The target is a thioesterase domain-containing protein from a Euryarchaeota archaeon, possibly just one domain of it: MSDELSQPSKINGISKSLGIEMKSFGDGVAVFEVTVTEKHLNKGGVAFGGLHASLLDSSMGAALVSTLKVDEWCATGNLTINYLEASFLGDNLISTGRIVRRGKTLAHLFGEIIDENGKIHANATGIWNIWSSKPHKFSNKNK

The starting binder is a nanobody, numbered sequentially along its chain: QVQLQESGGGLVQPGGSLRLSCAASGTIVKKSVVGWYRQAPGKERELVASIYRDGGIKYAESVEGRFTISRDNVKNTLYLQMNSLKPEDTAMYYCRDYVNMSWGQGTQVTVSS

Here is the predicted structure of the unmutated complex.
């Protein structure tokens, strides 16, 4: 069994399409950022809450991944978000994810989104599941 | 119990220089994401510069080329070297530890002839 820690994953999928960028990764912490653009806005002219959710899930998940051995796997089990301030076009959002407590099969995580003024736009708590090896149900080749 | 203490502010003429310090305790600057913010009278607080764990740095456009963020991992201290100061740089300057979500109390910088 390898003792080597996991490396940060390349941003892809929904995170890439939203313009989310990883800025820091390691020691149970990760920082992700995004600038709010037209594609993020709902019909009311504020950023859609899915943007914040994507940002928080990414930063919190990466925080946990930074402590995983290369053979280990994790997946989001629960993500609870408090939306505290509206985000507007041009806002620079910074999401910090960190481990509150990691056990063998579960981790408790916390995340916070601030803007360039240091105002909190959202925070979150969550639970991630941990496996000692990648479950077959998450294999891309099984489909 | 993260404590961040800023120092090094003061009154300076336009074109002058100042170096701000942020002494940290209860957190390890090398293992964190840290930065400087400022708030001018009547304005919203704004990011000035950040330094990430891997050493990557971000500056606000208005200060790039004039300000330099750095850290001293032995002293556990964050710095902001401010050169070519302008009246619009007048503000209360705060340090921030993103990981512990902590702010310092601030140090005043005043640029005036």
């Amino acid at each position: 069994m390898s003792d080597e820690l996991s490396q940060p994953s390349k941003i892809n999928g929904i995170s890439k399409s939203l313009g989310i960028e990883m800025k820091s990764f390691g020691d149970g912490v990760a920082v992700f950022e995004v600038t709010v653009t037209e594609k993020h806005l709902n019909k009311g002219g504020v950023a859609f809450g899915g943007l914040h959710a994507s940002l928080l899930d990414s930063s919190m998940g990466a925080a946990l991944v930074s402590t995983l051995k290369v053979d280990e796997w994790c997946a989001t089990g629960n993500l609870t978000i408090n939306y505290l301030e509206a985000s507007f076009l041009g806002d620079n959002l910074i999401s910090t994810g960190r481990i509150v407590r990691r056990g063998k099969t579960l981790a408790h995580l916390f995340g916070e989104i601030i803007d360039e003024n240091g105002k909190i736009h959202a925070n979150a708590t969550g639970i991630w599941n941990i496996w000692s090896s990648k479950p077959h149900k998450f294999s891309n080749k099984n489909k | 119990q993260v404590q961040l203490q800023e120092s090094g502010g003061g009154l300076v003429q336009p074109g002058g220089s100042l170096r701000l310090s942020c002494a940290a305790s209860g957190t390890i600057v090398k293992k964190s994401v840290v930065g400087w913010y400022r708030q001018a009278p009547g304005k919203e607080r704004e990011l000035v510069a950040s330094i990430y764990r891997d050493g990557g740095i971000k500056y606000a456009e208005s200060v790039e080329g004039r300000f330099t963020i750095s850290r001293d991992n032995v002293k556990n201290t964050l710095y902001l070297q401010m050169n070519s100061l302008k009246p619009e740089d007048t503000a209360m300057y705060y340090c921030r530890d993103y990981v512990n979500m902590s702010w310092g109390q601030g140090t005043q910088v005043t640029v005036s002839s």

The target site spans neighboring strands, carrying Lys23, Ser24, Val29, Val31, Glu33, Ile94, Phe110, Glu112 and Ile114, and a loop from Asp115 to Lys119. The nanobody meets it with its three variable loops (CDR1 to CDR3) and its framework. All structures and binding effects here are predicted by computer, not measured. Each mutant is built on the best design so far, called the baseline.

## Mutant 1

The binder's Arg53, in CDR2, forms a salt bridge with the target's Asp27 and a hydrogen bond to the Gly26 backbone. What follows from changing arginine 53 to isoleucine?

Result: The mutant scores below the baseline, and no reliable binding position emerges. Isoleucine can make neither polar contact, which may explain the drop.

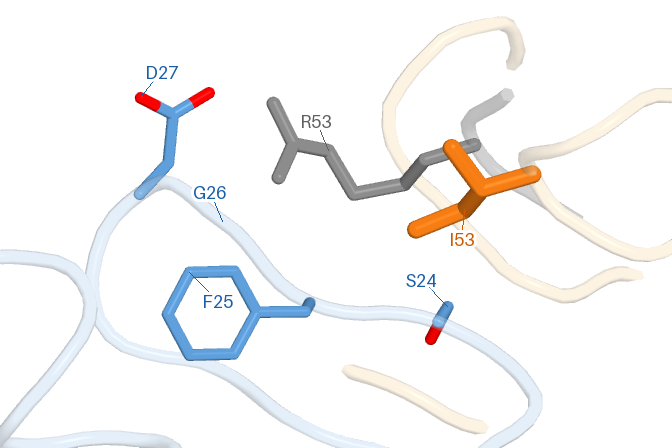
Arginine 53 to isoleucine near the target's Ser24 to Asp27, with the old side chain gray, the new one orange and target residues blue. In every panel, a dashed line is a polar contact in that particular model; only those that persist from model to model count as bonds in the text.

## Mutant 2

The binder's Lys31 (CDR1) grazes the target's Asp27, which Arg53 pairs with, while Tyr52 (CDR2) rests on the target's Lys23 and Ser24 and hydrogen-bonds to Glu33. How do lysine 31 to glutamate, tyrosine 52 to glutamate and arginine 53 to asparagine fare together?

Result: They come out behind in the prediction, with the placement uncertain. Added negative charge near the target's Asp27 and Glu33 is a plausible cause.

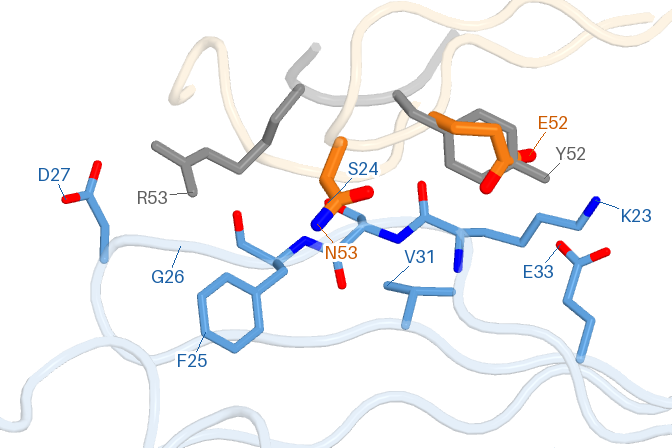
Arginine 53 to asparagine and tyrosine 52 to glutamate, laid onto the baseline's pose near the target's Lys23, Asp27 and Glu33.

## Mutant 3

The binder's Ser32 (CDR1) has no lasting target contact, and Val99 (CDR3) lies against the target's Val29. What about serine 32 to leucine with valine 99 to aspartate?

Result: This pair scores above the baseline and replaces it. Leu32 makes no steady contact, and Asp99 still touches Val29. The binder's Tyr98 gains a backbone hydrogen bond to the target's Thr96, Tyr52 leans on Glu33, Arg53 shifts its packing to Ser24, and Lys58 loses its salt bridge to Glu33. The binder may sit differently, but neither mutation can be credited alone.

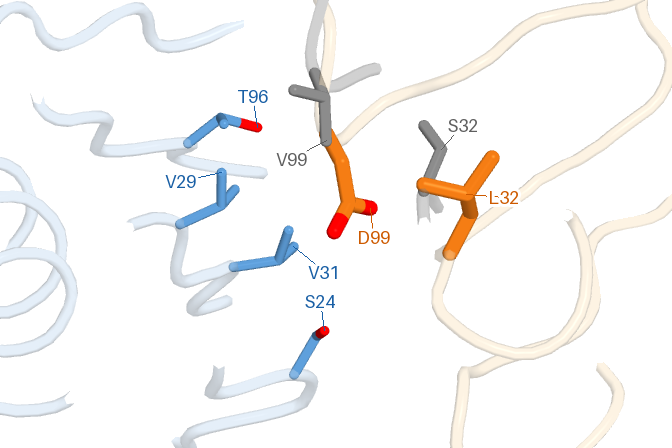
Valine 99 to aspartate and serine 32 to leucine, with the target's Ser24, Val29, Val31 and Thr96.

## Mutant 4

The binder's Tyr52 now touches the target's Lys23 and Glu33, hydrogen-bonding to the latter. What does tyrosine 52 to glutamate do by itself?

Result: It falls far behind in the prediction and cannot be placed confidently. Glutamate might pair with Lys23, but losing the ring and facing the like-charged Glu33 probably cost more.

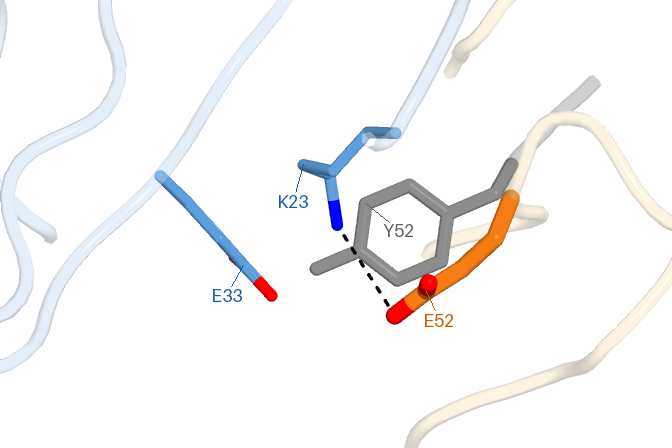
Tyrosine 52 to glutamate beside the target's Lys23 and Glu33.

## Mutant 5

In CDR3, the binder's Tyr98 covers the target's Ile94 and Ile114 and has a backbone hydrogen bond with Thr96. How does tyrosine 98 to glutamate compare?

Result: The mutant scores far below the baseline, without a dependable pose. Burying a charge against two greasy isoleucines is likely costly.

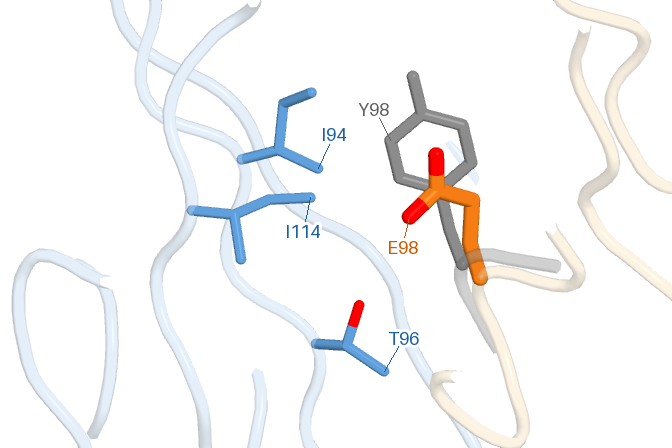
Tyrosine 98 to glutamate with the target's Ile94, Thr96 and Ile114.

## Mutant 6

The binder's Tyr52 hydrogen-bonds to the target's Glu33, and Lys58 (CDR2) just brushes the target's Asn92. What happens with tyrosine 52 to phenylalanine and lysine 58 to aspartate?

Result: The prediction puts them far behind and settles on no clear pose. Phenylalanine lacks the hydrogen-bonding hydroxyl, and aspartate may repel Glu33; the two effects cannot be separated here.

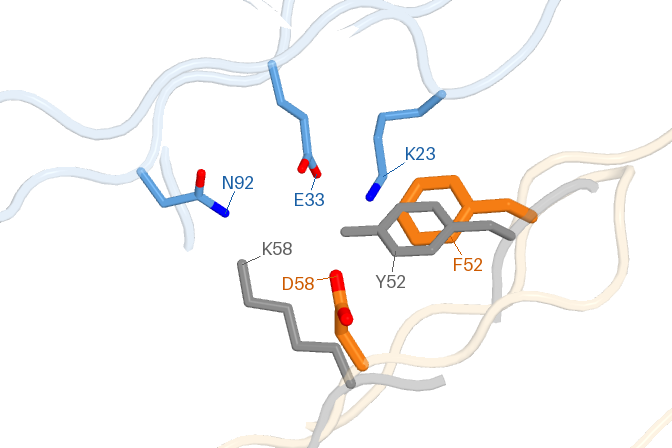
Tyrosine 52 to phenylalanine and lysine 58 to aspartate, near the target's Lys23, Glu33 and Asn92.

## Mutant 7

The binder's Val33 (CDR1) meets the target's Val31, and Arg96 (CDR3) forms a salt bridge with the target's Glu112. Where do valine 33 to isoleucine and arginine 96 to tryptophan lead?

Result: Far below the baseline, with no trustworthy placement. Tryptophan cannot keep the salt bridge, and both replacements may crowd the interface.

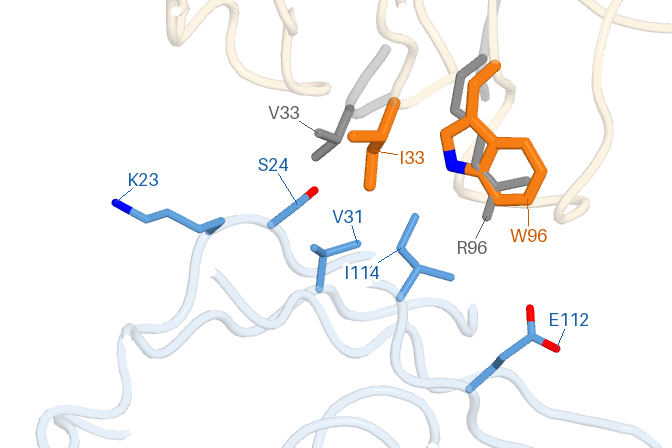
Valine 33 to isoleucine and arginine 96 to tryptophan, with the target's Val31, Glu112 and Ile114.

## Mutant 8

The binder's Ile57, in CDR2, makes no consistent contact with the target. What is the effect of isoleucine 57 to threonine?

Result: It comes out ahead in the prediction and becomes the baseline. Thr57 also stays off the target, and the binder's Arg53 stops packing against the target's Ser24. These contacts do not explain the gain.

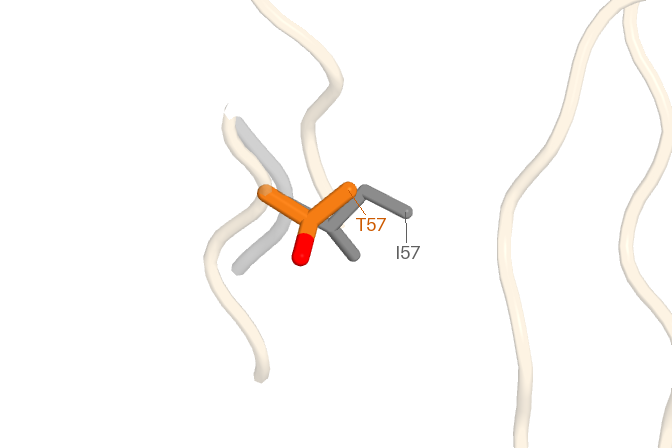
Isoleucine 57 to threonine, with no target residue close enough to draw.

## Mutant 9

The binder's Val33 touches the target's Val31, Arg53 bonds to Asp27 and the Phe25 backbone, and Met101 (CDR3) spreads over Thr96, Arg98, Phe110 and Glu112. How do valine 33 to tyrosine, arginine 53 to histidine and methionine 101 to glycine perform?

Result: The trio scores far below the baseline and has no convincing pose. Glycine gives up methionine's broad contact and tyrosine may be too bulky, though any of the three could be responsible.

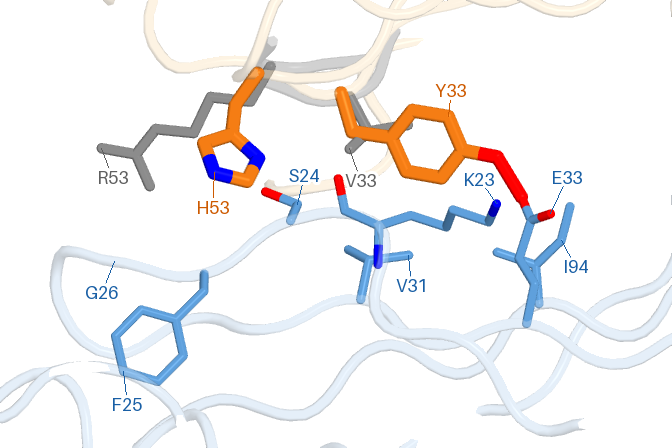
Valine 33 to tyrosine and arginine 53 to histidine, near the target's Lys23, Phe25, Val31 and Glu33.

## Mutant 10

The binder's Val33 and Arg53 sit as before, while Lys58 now pairs with the target's Glu33 and hydrogen-bonds to Asn92. What comes of valine 33 to isoleucine, arginine 53 to glutamine and lysine 58 to glutamate?

Result: The mutant lands far behind in the prediction, its position unresolved. Giving up two salt bridges and putting an acid near Glu33 probably contribute.

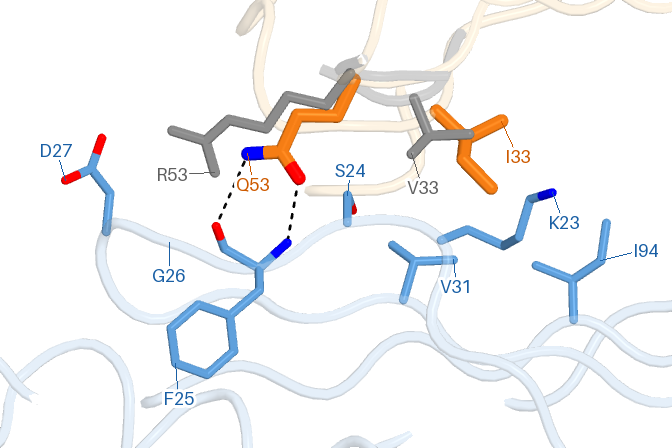
Arginine 53 to glutamine and valine 33 to isoleucine, with the target's Phe25, Asp27 and Val31.

## Mutant 11

The binder's Arg53 pairs with the target's Asp27; in CDR3, Asp99 touches the target's Val29 and Asn100 skims Arg98. What about arginine 53 to threonine, aspartate 99 to serine and asparagine 100 to threonine?

Result: This set scores far below the baseline, and its docking is uncertain. Threonine probably cannot replace the arginine's contacts, but the CDR3 mutations may matter too.

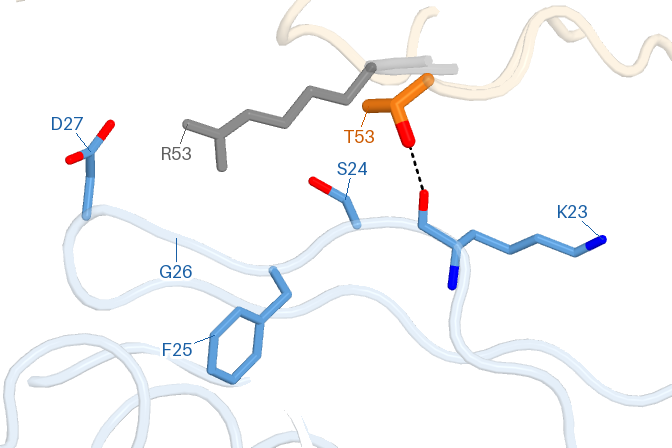
Arginine 53 to threonine beside the target's Lys23 to Asp27.

## Mutant 12

The binder's Tyr52 lies against the target's Lys23 and Glu33. What does tyrosine 52 to arginine do?

Result: It trails far behind in the prediction, with no firm pose. Both charges have now fared poorly here, suggesting that a neutral ring suits this spot beside oppositely charged residues.

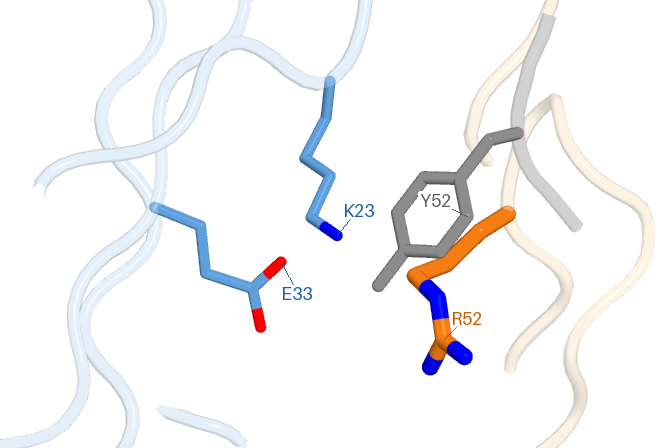
Tyrosine 52 to arginine beside the target's Lys23 and Glu33.

## Mutant 13

The binder's Val33 contacts the target's Val31, Tyr52 contacts Lys23 and Glu33, and Arg53 contacts Phe25 and Asp27. How do valine 33 to alanine, tyrosine 52 to phenylalanine and arginine 53 to glycine compare?

Result: Together they score above the baseline and are carried forward. Ala33 only grazes the target's Ser24 and Val31, while Phe52 nestles against Lys23 and Ile94. The binder's Gly53 and Asp54 form backbone-to-backbone hydrogen bonds with Lys23, and Gly53 also bonds to Ser24. Met101 gains contact with the target's Gly111, while Arg53 and Lys31 no longer pair with Asp27.

Smaller side chains probably let CDR2 lie directly along the target's strand. That could explain why glycine is tolerated where other replacements for Arg53 accompanied losses, although no mutant isolates it.

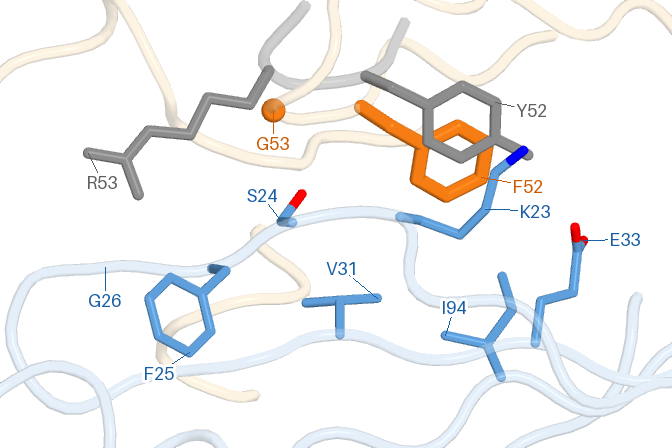
Tyrosine 52 to phenylalanine and arginine 53 to glycine, with the target's Lys23, Ser24, Glu33 and Ile94.

## Mutant 14

In the binder's CDR1, Val29 and Val34 have no steady target contact, and Lys31 brushes the target's Ser24. What follows from valine 29 to isoleucine, lysine 31 to arginine and valine 34 to leucine?

Result: They come out behind in the prediction. The mutated positions touch the target as little as before. The binder's Tyr98 and Asp99 reach the target's Val31, and Asp99 bonds to Ser24, but the contacts of Phe52 with Ile94, Gly53 with Ser24 and Glu44 with Lys119 disappear. A shift in seating may cost more than it gains.

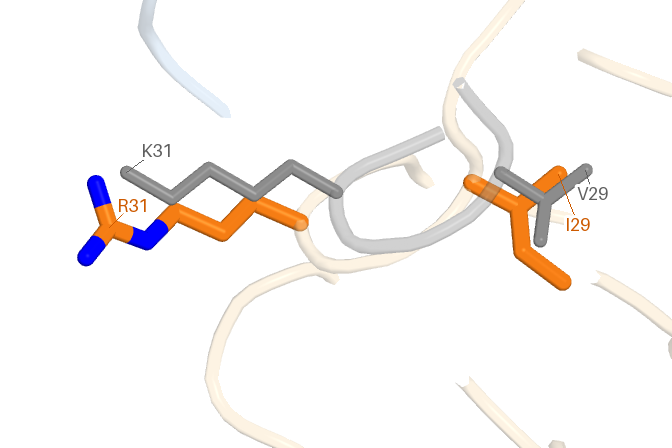
Lysine 31 to arginine and valine 29 to isoleucine, with no target residue close enough to draw.

## Mutant 15

Neither Ile28 nor Lys30 of the binder's CDR1 touches the target consistently. What do isoleucine 28 to arginine and lysine 30 to serine do?

Result: The pair scores far below the baseline and yields no reliable pose. Direct contacts offer no explanation; the loop's shape may be disturbed.

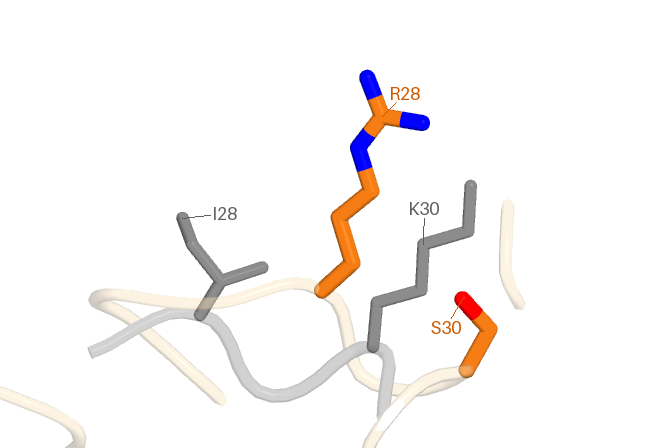
Isoleucine 28 to arginine and lysine 30 to serine, with no target residue close enough to draw.

## What the predictions favor

Mutant 13 is the best design, carrying Leu32, Ala33, Phe52, Gly53, Thr57 and Asp99. It scores far above the start, with moderate confidence in its predicted interface.

Its sequence is: QVQLQESGGGLVQPGGSLRLSCAASGTIVKKLAVGWYRQAPGKERELVASIFGDGGTKYAESVEGRFTISRDNVKNTLYLQMNSLKPEDTAMYYCRDYDNMSWGQGTQVTVSS

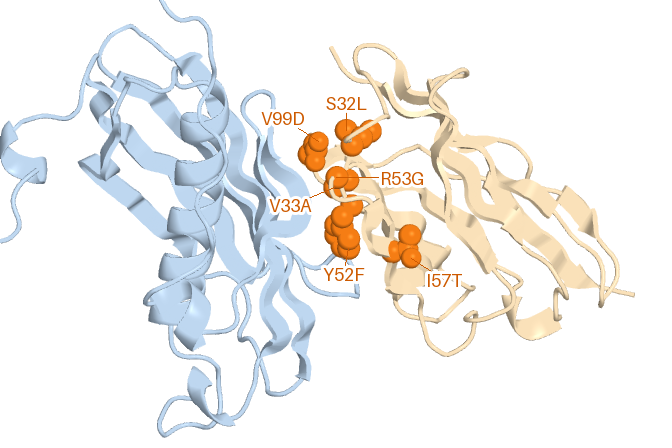
The final complex, with the target pale blue, the binder pale orange and side chains that differ from the start as orange spheres.

The predictions favor a neutral aromatic ring at binder position 52, together with small residues at 33 and 53, so that CDR2 can pair with the backbone of the target's Lys23. In CDR3, the best design keeps Tyr98 over the target's Ile94 and Ile114, and Met101 over Phe110.

Positive side chains at binder positions 58 and 96 complement the target's Glu33 and Glu112, although both were only mutated alongside other residues. Framework residues Tyr37, Glu44, Arg45, Leu47 and Trp103, never mutated, hold the target's loop from Glu116 to Lys119.

The predictions disfavor either charge at binder position 52 and glutamate at 98. Less certainly, they argue against acids at 58, extra bulk at 33, and assuming that CDR1 residues away from the target are free to change.